# Shaping a nanobody interface with SsgA

SsgA is a sporulation protein from actinomycetes.

Target sequence: MHHPTDPTNGCRSVREPEVLRRTLSIRVLLSADEAVQLRVRFVHDPADPLAVRMDFPGSPDDIAPWIFSRDLLYAGLRVPSGEGDVRVWPPCPCHGLGAVRILLRSSFAAAVLFVPADELREWLDETFASVPAGEESAHMSWEGPLERLLRPG

The binder is a 126-residue nanobody, numbered sequentially along its chain rather than by an antibody scheme.

Starting sequence: QVQLVESGGGPVEAGGSLRLSCAASGRTNSAYTFAWFRQAPGKEREFLSVLNLFFGFTSIADSVKGRFTMSRDPAKITVYLQMNGLKPEDTAVYYCAAGSPLLVLGVRSSEGYADWGQGTQVTVSS

Structure prediction before any mutation:
């Protein structure tokens, strides 16, 4: 039901900032030949446009989301991407599933997620439609000034 | 560091049932990975089941699938192992273990778990 005073007949206003969310069905490896299927939720907030947040709907509410670069995740659709605690590999024909692999690491533990590449790309395309590549700094006052200070001339 | 206390063990007749409890205390958070293992005399520690709260999954070893079920109390940091159709081969000391929220690869190996209970004896008579 649209607002009675809205001049756009039958349509809701799109002036509000939109956080984009997508829940995907993924597989998580327990070993070389055993996996479990579960759900993951990806979130992109235009107010923090360089980042993507990832959490797990089956987990307790007080668990902090996993955060990485939107560009890192997008690059991982095509080539190996990431460093340190987060690594992403593109789909491999040998797996036959069209899935990216995401490695999450801590000091002494690791998880490997298989995420459907087509669904992830579709969602990332939506985030780039909302905040285009190269326009992220217009939404982030902090990073713009810092980048200027760190660049030569 | 989390302290784990198992309870609910004891003697039981073959075909019977027991429910083991593992209460977690100390420096706890809701994201631990919890597992049950057992060790029969003269044997290596055997993985039985895992509950990973961070990703929200459970898994049961094939050897006990259909007879054992792992669950938790959502109001407490307490996990349970329901054991049905018990056999003399199930006689062992049963251990609760806790590990990192990201413990997924190698989750069936005892080496991944940092905190262990003292164990509770289950003895199944024929």
């Amino acid at each position: 039901m649209h607002h009675p005073t809205d001049p756009t007949n039958g349509c809701r206003s799109v002036r509000e900032p939109e956080v984009l969310r997508r829940t995907l069905s993924i597989r998580v490896l327990l070993s070389a030949d055993e996996a479990v299927q579960l759900r993951v939720r990806f979130v992109h907030d235009p107010a923090d446009p360089l980042a993507v947040r990832m959490d797990f709907p089956g987990s307790p509410d007080d668990i902090a989301p996993w955060i990485f670069s939107r560009d890192l995740l997008y690059a991982g659709l095509r080539v190996p991407s990431g460093e340190g605690d987060v690594r992403v590999w593109p789909p491999c024909p040998c797996h036959g599933l069209g899935a990216v692999r995401i490695l999450l690491r801590s000091s002494f533990a690791a998880a490997v997620l298989f995420v459907p590449a087509d669904e992830l790309r579709e969602w990332l395309d939506e985030t780039f439609a909302s905040v285009p590549a190269g326009e992220e700094s217009a939404h982030m006052s902090w990073e713009g000034p810092l980048e200027r200070l760190l660049r030569p001339g | 560091q989390v302290q784990l206390v198992e309870s609910g063990g004891g003697p039981v007749e073959a075909g019977g049932s027991l429910r083991l409890s593992c209460a977690a205390s100390g420096r706890t958070n809701s994201a631990y990975t919890f597992a049950w293992f057992r060790q029969a005399p003269g044997k290596e520690r055997e993985f039985l089941s895992v509950l990973n709260l961070f990703f929200g999954f459970t898994s049961i070893a094939d050897s006990v699938k259909g007879r054992f079920t792992m669950s938790r109390d959502p109001a407490k940091i307490t996990v349970y192992l329901q054991m049905n159709g018990l056999k003399p081969e199930d006689t062992a000391v049963y251990y609760c273990a806790a590990g990192s929220p990201l413990l997924v690869l190698g989750v069936r190996s005892s080496e991944g778990y940092a905190d262990w209970g003292q164990g509770t004896q289950v003895t199944v008579s024929s």

The site on SsgA combines hydrophobic strand residues, including Leu30, Val36, Leu38 and Trp66, with a loop carrying Phe56, Pro60 and Ile63. The target's Glu34 and Asp62 add negative charge. All structures here are computed, so every effect on binding is a prediction rather than a measurement.

## CDR2 and the hydrophobic face

Mutant 1 carries Asn29Ser + Phe54Glu. In the binder, Asn29 of CDR1 has no stable contact, while Phe54 of CDR2 lies against target Phe56 and Ile63 and makes a backbone hydrogen bond to Ser59. If these changes are introduced, the predicted verdict is improvement, and the mutant becomes the current lead.

Ser29 remains unengaged, but Glu54 hydrogen-bonds to target Trp66. Binder Phe55 also gains contact with target Leu104, and binder Leu102 a backbone hydrogen bond with target Ala110. A polar partner for the tryptophan may seat the binder better, although neither change is tested alone.

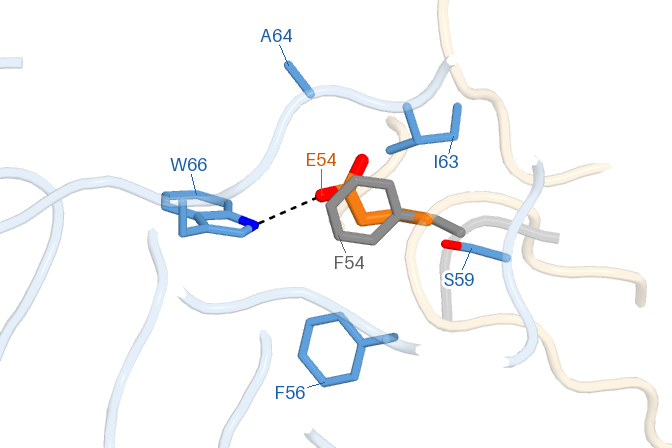
Phe54Glu, with the old side chain gray, the new one orange, and target Phe56, Ile63 and Trp66 blue. These views use one predicted model apiece and draw its polar contacts as dashes; the text goes by what most predictions agree on, which may be fewer bonds.

Mutant 2 makes the change Phe57Leu in CDR2, replacing a ring that rests on target Leu30, Val36 and Leu38. When you put it into the binder, predicted affinity falls sharply. No reliable complex emerges, perhaps because leucine cannot span this patch.

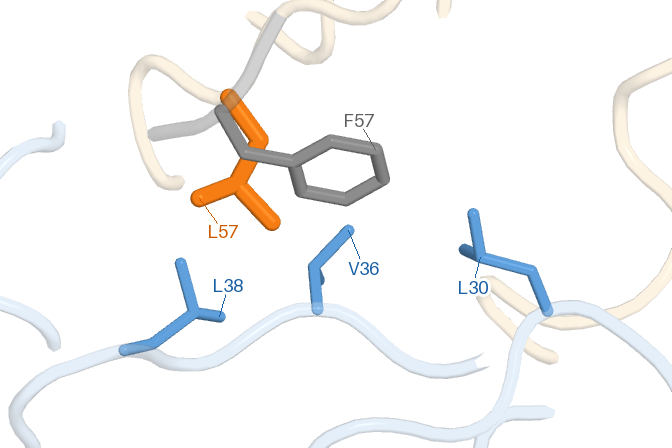
Phe57Leu, overlaid on the earlier pose beside target Leu30, Val36 and Leu38.

Mutant 3 combines Gly56Ala + Val104Glu. Gly56 in CDR2 grazes target Leu38, Gly58 and Ser59, while Val104 in CDR3 contacts target Val28 and Ala111. Following these changes, the binder is expected to bind far less tightly, and its placement becomes uncertain. Burying a charge is a plausible cause, though the added methyl group could also crowd CDR2.

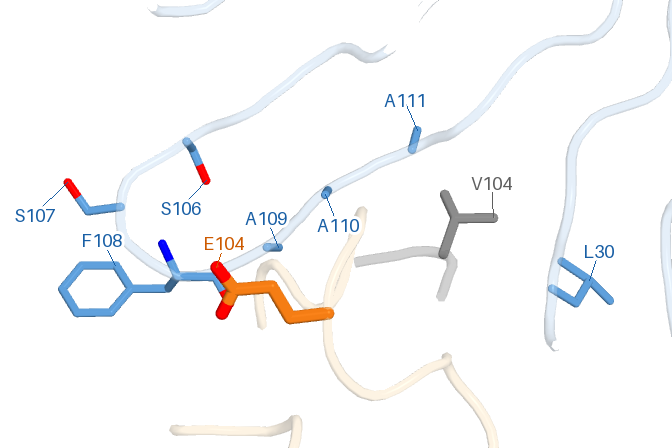
Val104Glu, overlaid on the earlier pose near target Leu30, Ala110 and Ala111.

Mutant 4, Leu53Thr + Glu54Asp, alters the CDR2 residues that meet target Pro60 and Trp66, respectively. Assessed in the model, it binds much less strongly than the current lead and finds no dependable pose. Aspartate may be too short to reach the tryptophan, or branched threonine may distort the loop.

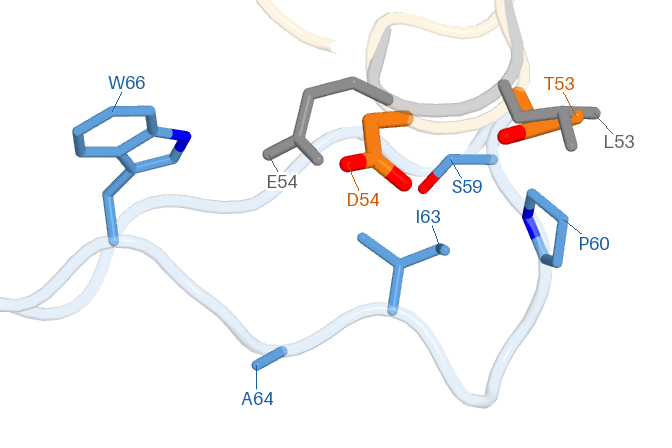
Leu53Thr + Glu54Asp, overlaid on the earlier pose near target Pro60 and Trp66.

Mutant 5 carries Glu54Ser + Phe55Trp. Glu54 bonds to target Trp66, and binder Phe55 nestles among target Leu38, Phe56, Leu104 and Ala111. If both are replaced, the computed verdict is severe impairment, with no convincing complex. Tryptophan may overfill the pocket, while serine may lose the hydrogen bond.

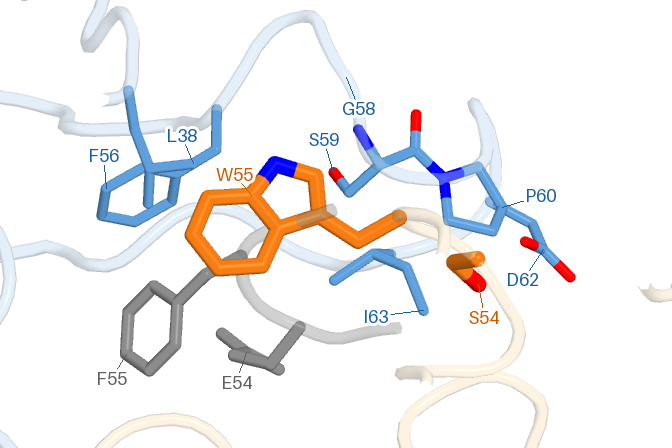
Glu54Ser + Phe55Trp, overlaid on the earlier pose near target Leu38, Phe56 and Ile63.

Mutant 6 introduces Leu53Asp alone, at the contact with target Pro60. With this change in the binder, predicted affinity drops steeply and no clear binding mode remains. A carboxylate is probably costly beside nonpolar proline, on a target loop that already carries Asp62.

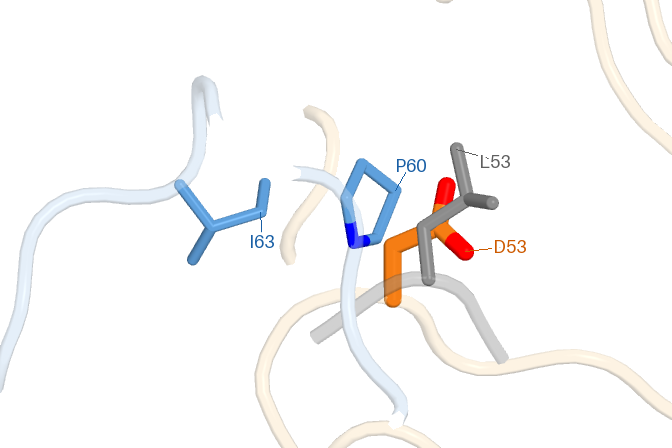
Leu53Asp beside target Pro60 and Ile63.

Mutant 7 pairs Leu53Asp + Val104Leu, altering the contacts with target Pro60 and with Val28 and Ala111. Following these changes, binding is expected to be far weaker, and the pose is unresolved. The aspartate is damaging by itself, so little can be inferred about the leucine.

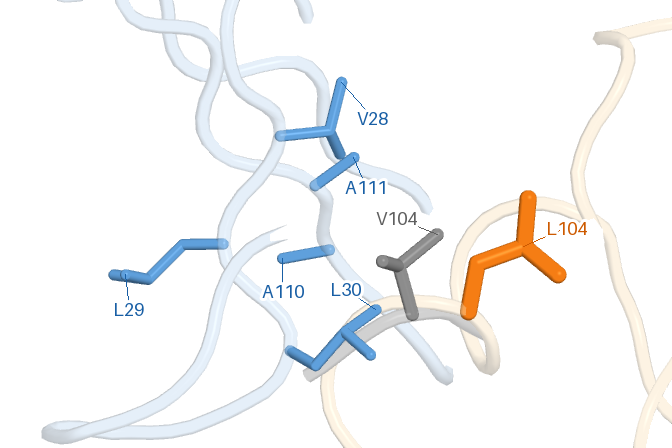
Val104Leu, overlaid on the earlier pose near target Val28, Leu30 and Ala111.

## Polar contacts and their neighbors

Mutant 8 carries Ser30Gly + Arg108Lys. Ser30 in CDR1 originally met target Pro60 and Asp62 but has no stable partner in the current lead; Arg108 in CDR3 forms a salt bridge with target Glu34. In the model, this mutant binds more strongly and becomes the current lead.

Gly30 brushes target Ile63, while binder Lys108 keeps the salt bridge and also lies against target Glu34. A snugger charge pair or a freer CDR1 backbone could account for the gain.

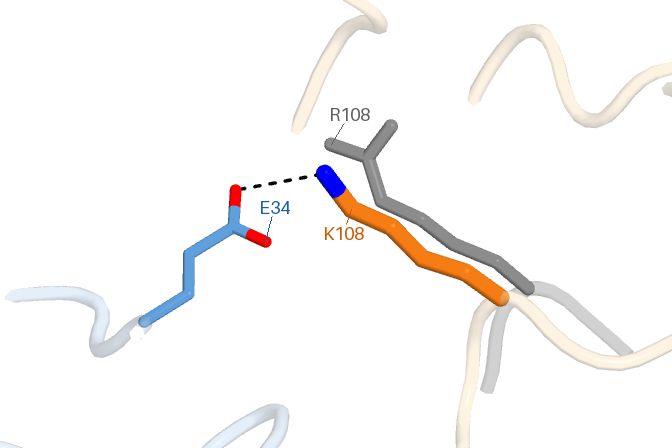
Arg108Lys beside target Glu34.

Mutant 9, Glu54Gln + Ser100Tyr, changes the partner of target Trp66 and a CDR3 serine that skims target Ser106 and Ala109. If these changes are made, the prediction is essentially no change, so the lead stays. Gln54 touches Trp66 and the nearby target loop only lightly, while binder Tyr100 meets target Phe108. The new aromatic contact may offset the lost hydrogen bond.

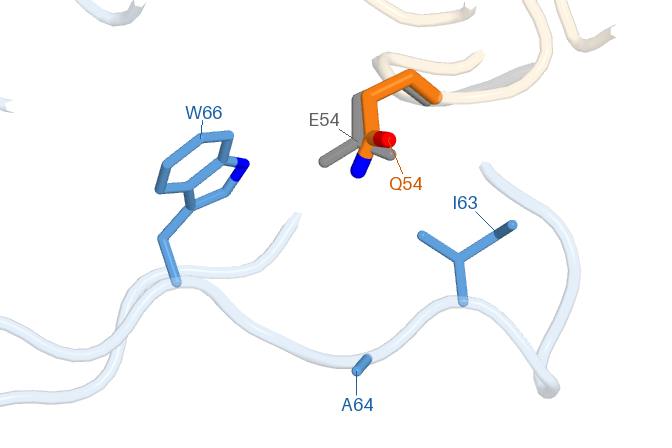
Glu54Gln beside target Ile63, Ala64 and Trp66.

Mutant 10 combines Glu54Tyr + Phe57Val, replacing the Trp66 partner and the ring over target Leu30, Val36 and Leu38. When you introduce both, predicted affinity falls greatly. Tyr54 lies against target Phe56, Ser59 and Ile63, and binder Val57 retains only target Val36. The binder also loses the contacts of Leu53 with target Pro60 and Phe55 with target Leu104, and Leu102's backbone bond to target Ala110. Together the changes appear to shift its seating.

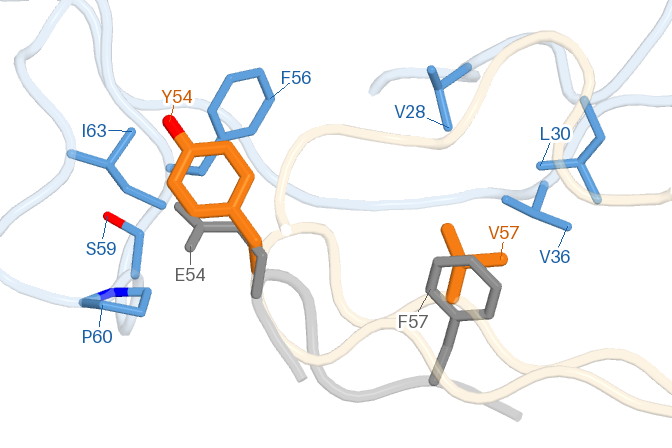
Glu54Tyr + Phe57Val near target Val36, Phe56 and Ile63, with the old binder overlaid on the new pose.

Mutant 11 carries Leu103Ile + Lys108Arg in CDR3, where Leu103 grazes target Ala109 and Lys108 pairs with target Glu34. Following these changes, the binder is predicted to hold far less tightly. The light contact and salt bridge persist, but packing against Glu34 disappears, as does that between binder Leu105 and target Ser31. These modest differences do not readily explain so large a loss.

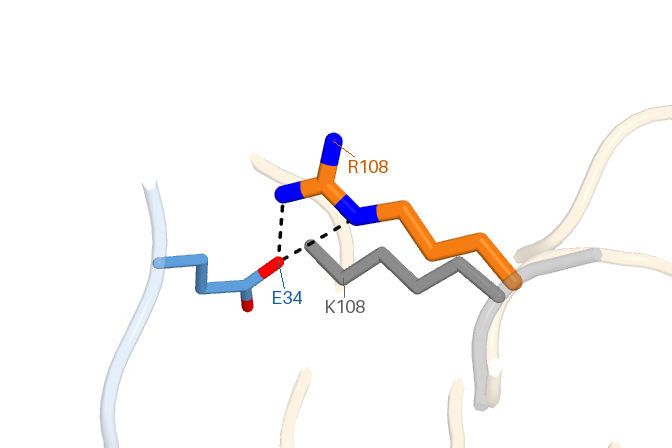
Lys108Arg beside target Glu34.

## The CDR3 backbone and the CDR2 turn

Mutant 12 is Ser100Ile + Leu102Glu. Ser100 skims target Ser106 and Ala109, whereas binder Leu102 fits among target Trp66, Leu104, Arg105, Ser106 and Ala109 and bonds to the Ala110 backbone. As modeled, the mutant binds much less strongly than the current lead, with no settled pose. Charge in leucine's enclosed position is the likelier cause, though it is not isolated.

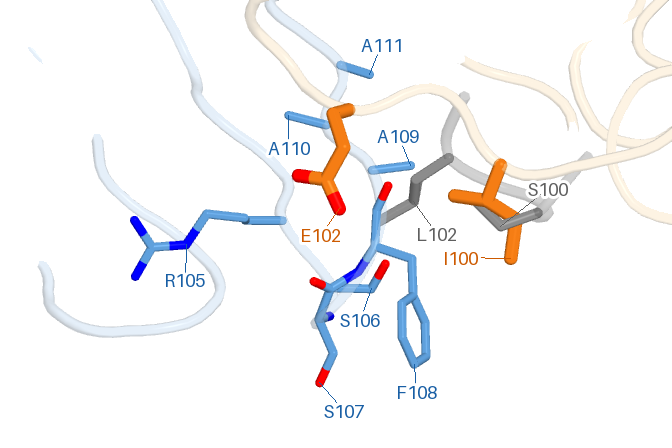
Ser100Ile + Leu102Glu, overlaid on the earlier pose along target Arg105 to Ala111.

Mutant 13, Gly56Pro + Leu102Ile, changes that same leucine and the glycine beside target Gly58 and Ser59. If both are introduced, the predicted verdict is major impairment, without a trustworthy complex. Proline restricts the backbone and isoleucine branches close to it, so either could distort its loop.

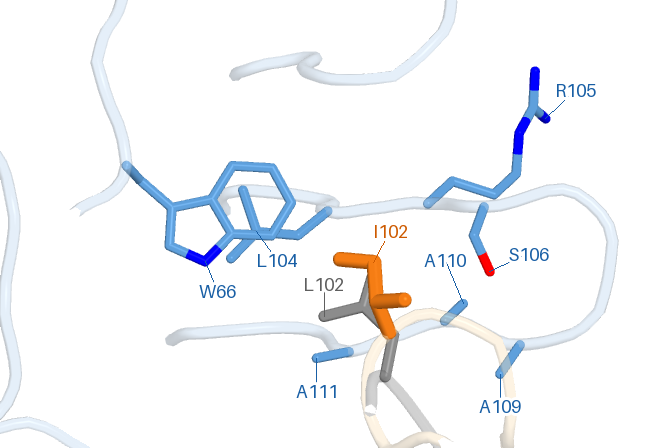
Leu102Ile, overlaid on the earlier pose near target Trp66, Leu104 and Ala110.

Mutant 14 makes the single change Leu53Gly, removing the side chain that rests on target Pro60. When you put it into the binder, predicted affinity rises, and this becomes the current lead. Gly53 only brushes target Ser59, Pro60 and Ile63. Leucine's packing thus seems dispensable, and glycine may let the loops settle together without the polar group that aspartate or threonine brings.

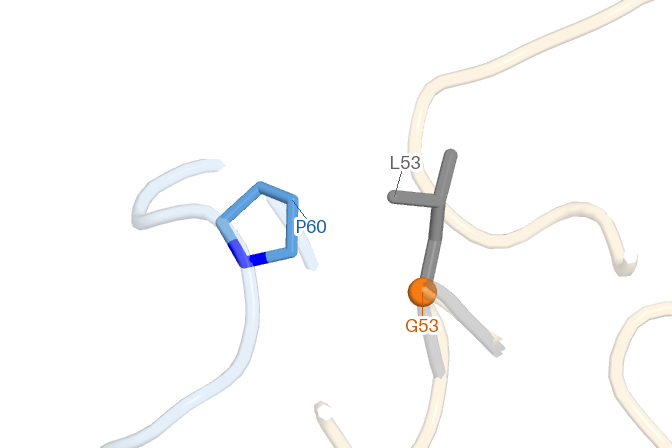
Leu53Gly beside target Pro60.

Mutant 15 combines Phe57Val + Lys108Arg, altering the ring over target Leu30, Val36 and Leu38 and the salt bridge to Glu34. Following these changes, much looser binding is expected, and no reliable pose is found. Lost hydrophobic coverage would fit the other replacements of binder Phe57, although arginine may contribute.

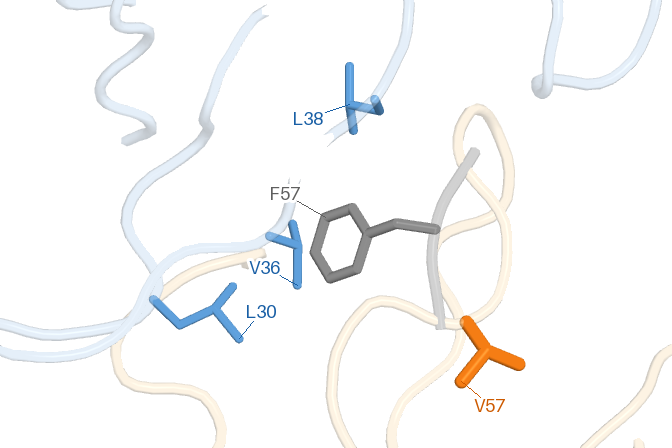
Phe57Val, overlaid on the earlier pose beside target Leu30, Val36 and Leu38.

Mutant 16 carries Phe55Gly + Ser100Lys. Phe55 now contacts target Phe56, Leu104 and Ala111, while binder Ser100 still skims target Ser106 and Ala109. Its computed binding is far weaker than the current lead's, and its placement is uncertain. Removing the ring probably empties a hydrophobic pocket; lysine's share is unknown.

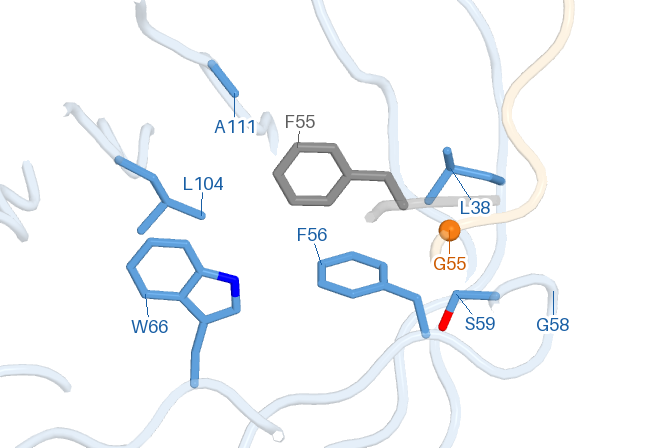
Phe55Gly, overlaid on the earlier pose near target Phe56, Leu104 and Ala111.

Mutant 17 introduces Leu105Gly + Val107Pro in CDR3. Leu105 contacts target Leu29 and Val112 and bonds to the Ala110 backbone, while binder Val107 rests on target Leu30. If these changes are made, severe impairment is predicted, with no well-defined complex. Glycine removes packing and proline suits strand pairing poorly, so both may loosen this segment.

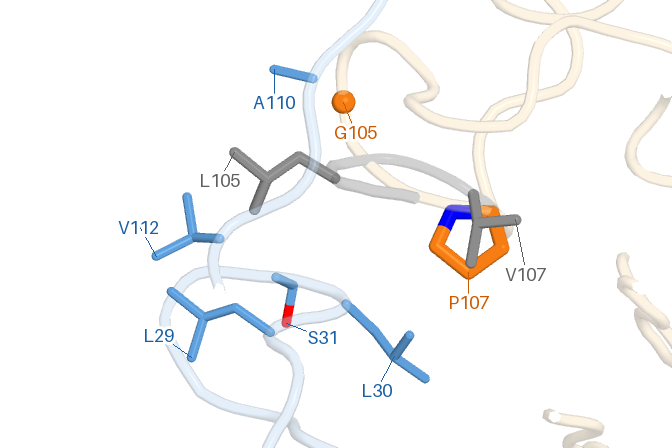
Leu105Gly + Val107Pro, overlaid on the earlier pose near target Leu29, Leu30 and Val112.

## The whole interface

The best design is mutant 14, which carries Asn29Ser + Ser30Gly + Leu53Gly + Phe54Glu + Arg108Lys and is predicted to bind far better than the starting nanobody.

Final sequence: QVQLVESGGGPVEAGGSLRLSCAASGRTSGAYTFAWFRQAPGKEREFLSVLNGEFGFTSIADSVKGRFTMSRDPAKITVYLQMNGLKPEDTAVYYCAAGSPLLVLGVKSSEGYADWGQGTQVTVSS

Its interface is modeled with confidence and includes the framework: binder Arg72 and Lys76 touch target Pro60, and Lys76 forms a salt bridge with target Asp62.

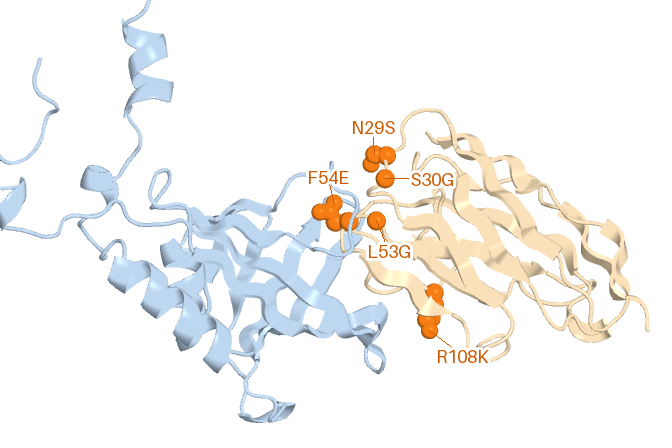
The final complex, with the target pale blue, the binder pale orange and side chains that differ from the start as orange spheres.

The predictions favor a binder with a hydrophobic center of Phe55, Phe57 and Leu102, supported by nonpolar Val104, Leu105 and Val107 and by CDR3 backbone bonds to target Leu30 and Ala110. Around this center they favor glycine at binder position 53, glutamate at 54 to reach target Trp66, and lysine at 108 against target Glu34, although only the glycine is tested alone. They disfavor aspartate at 53 and a smaller side chain at 57. Paired changes also suggest avoiding a resized residue at 55, charge at 102 or 104, and proline at 56 or 107.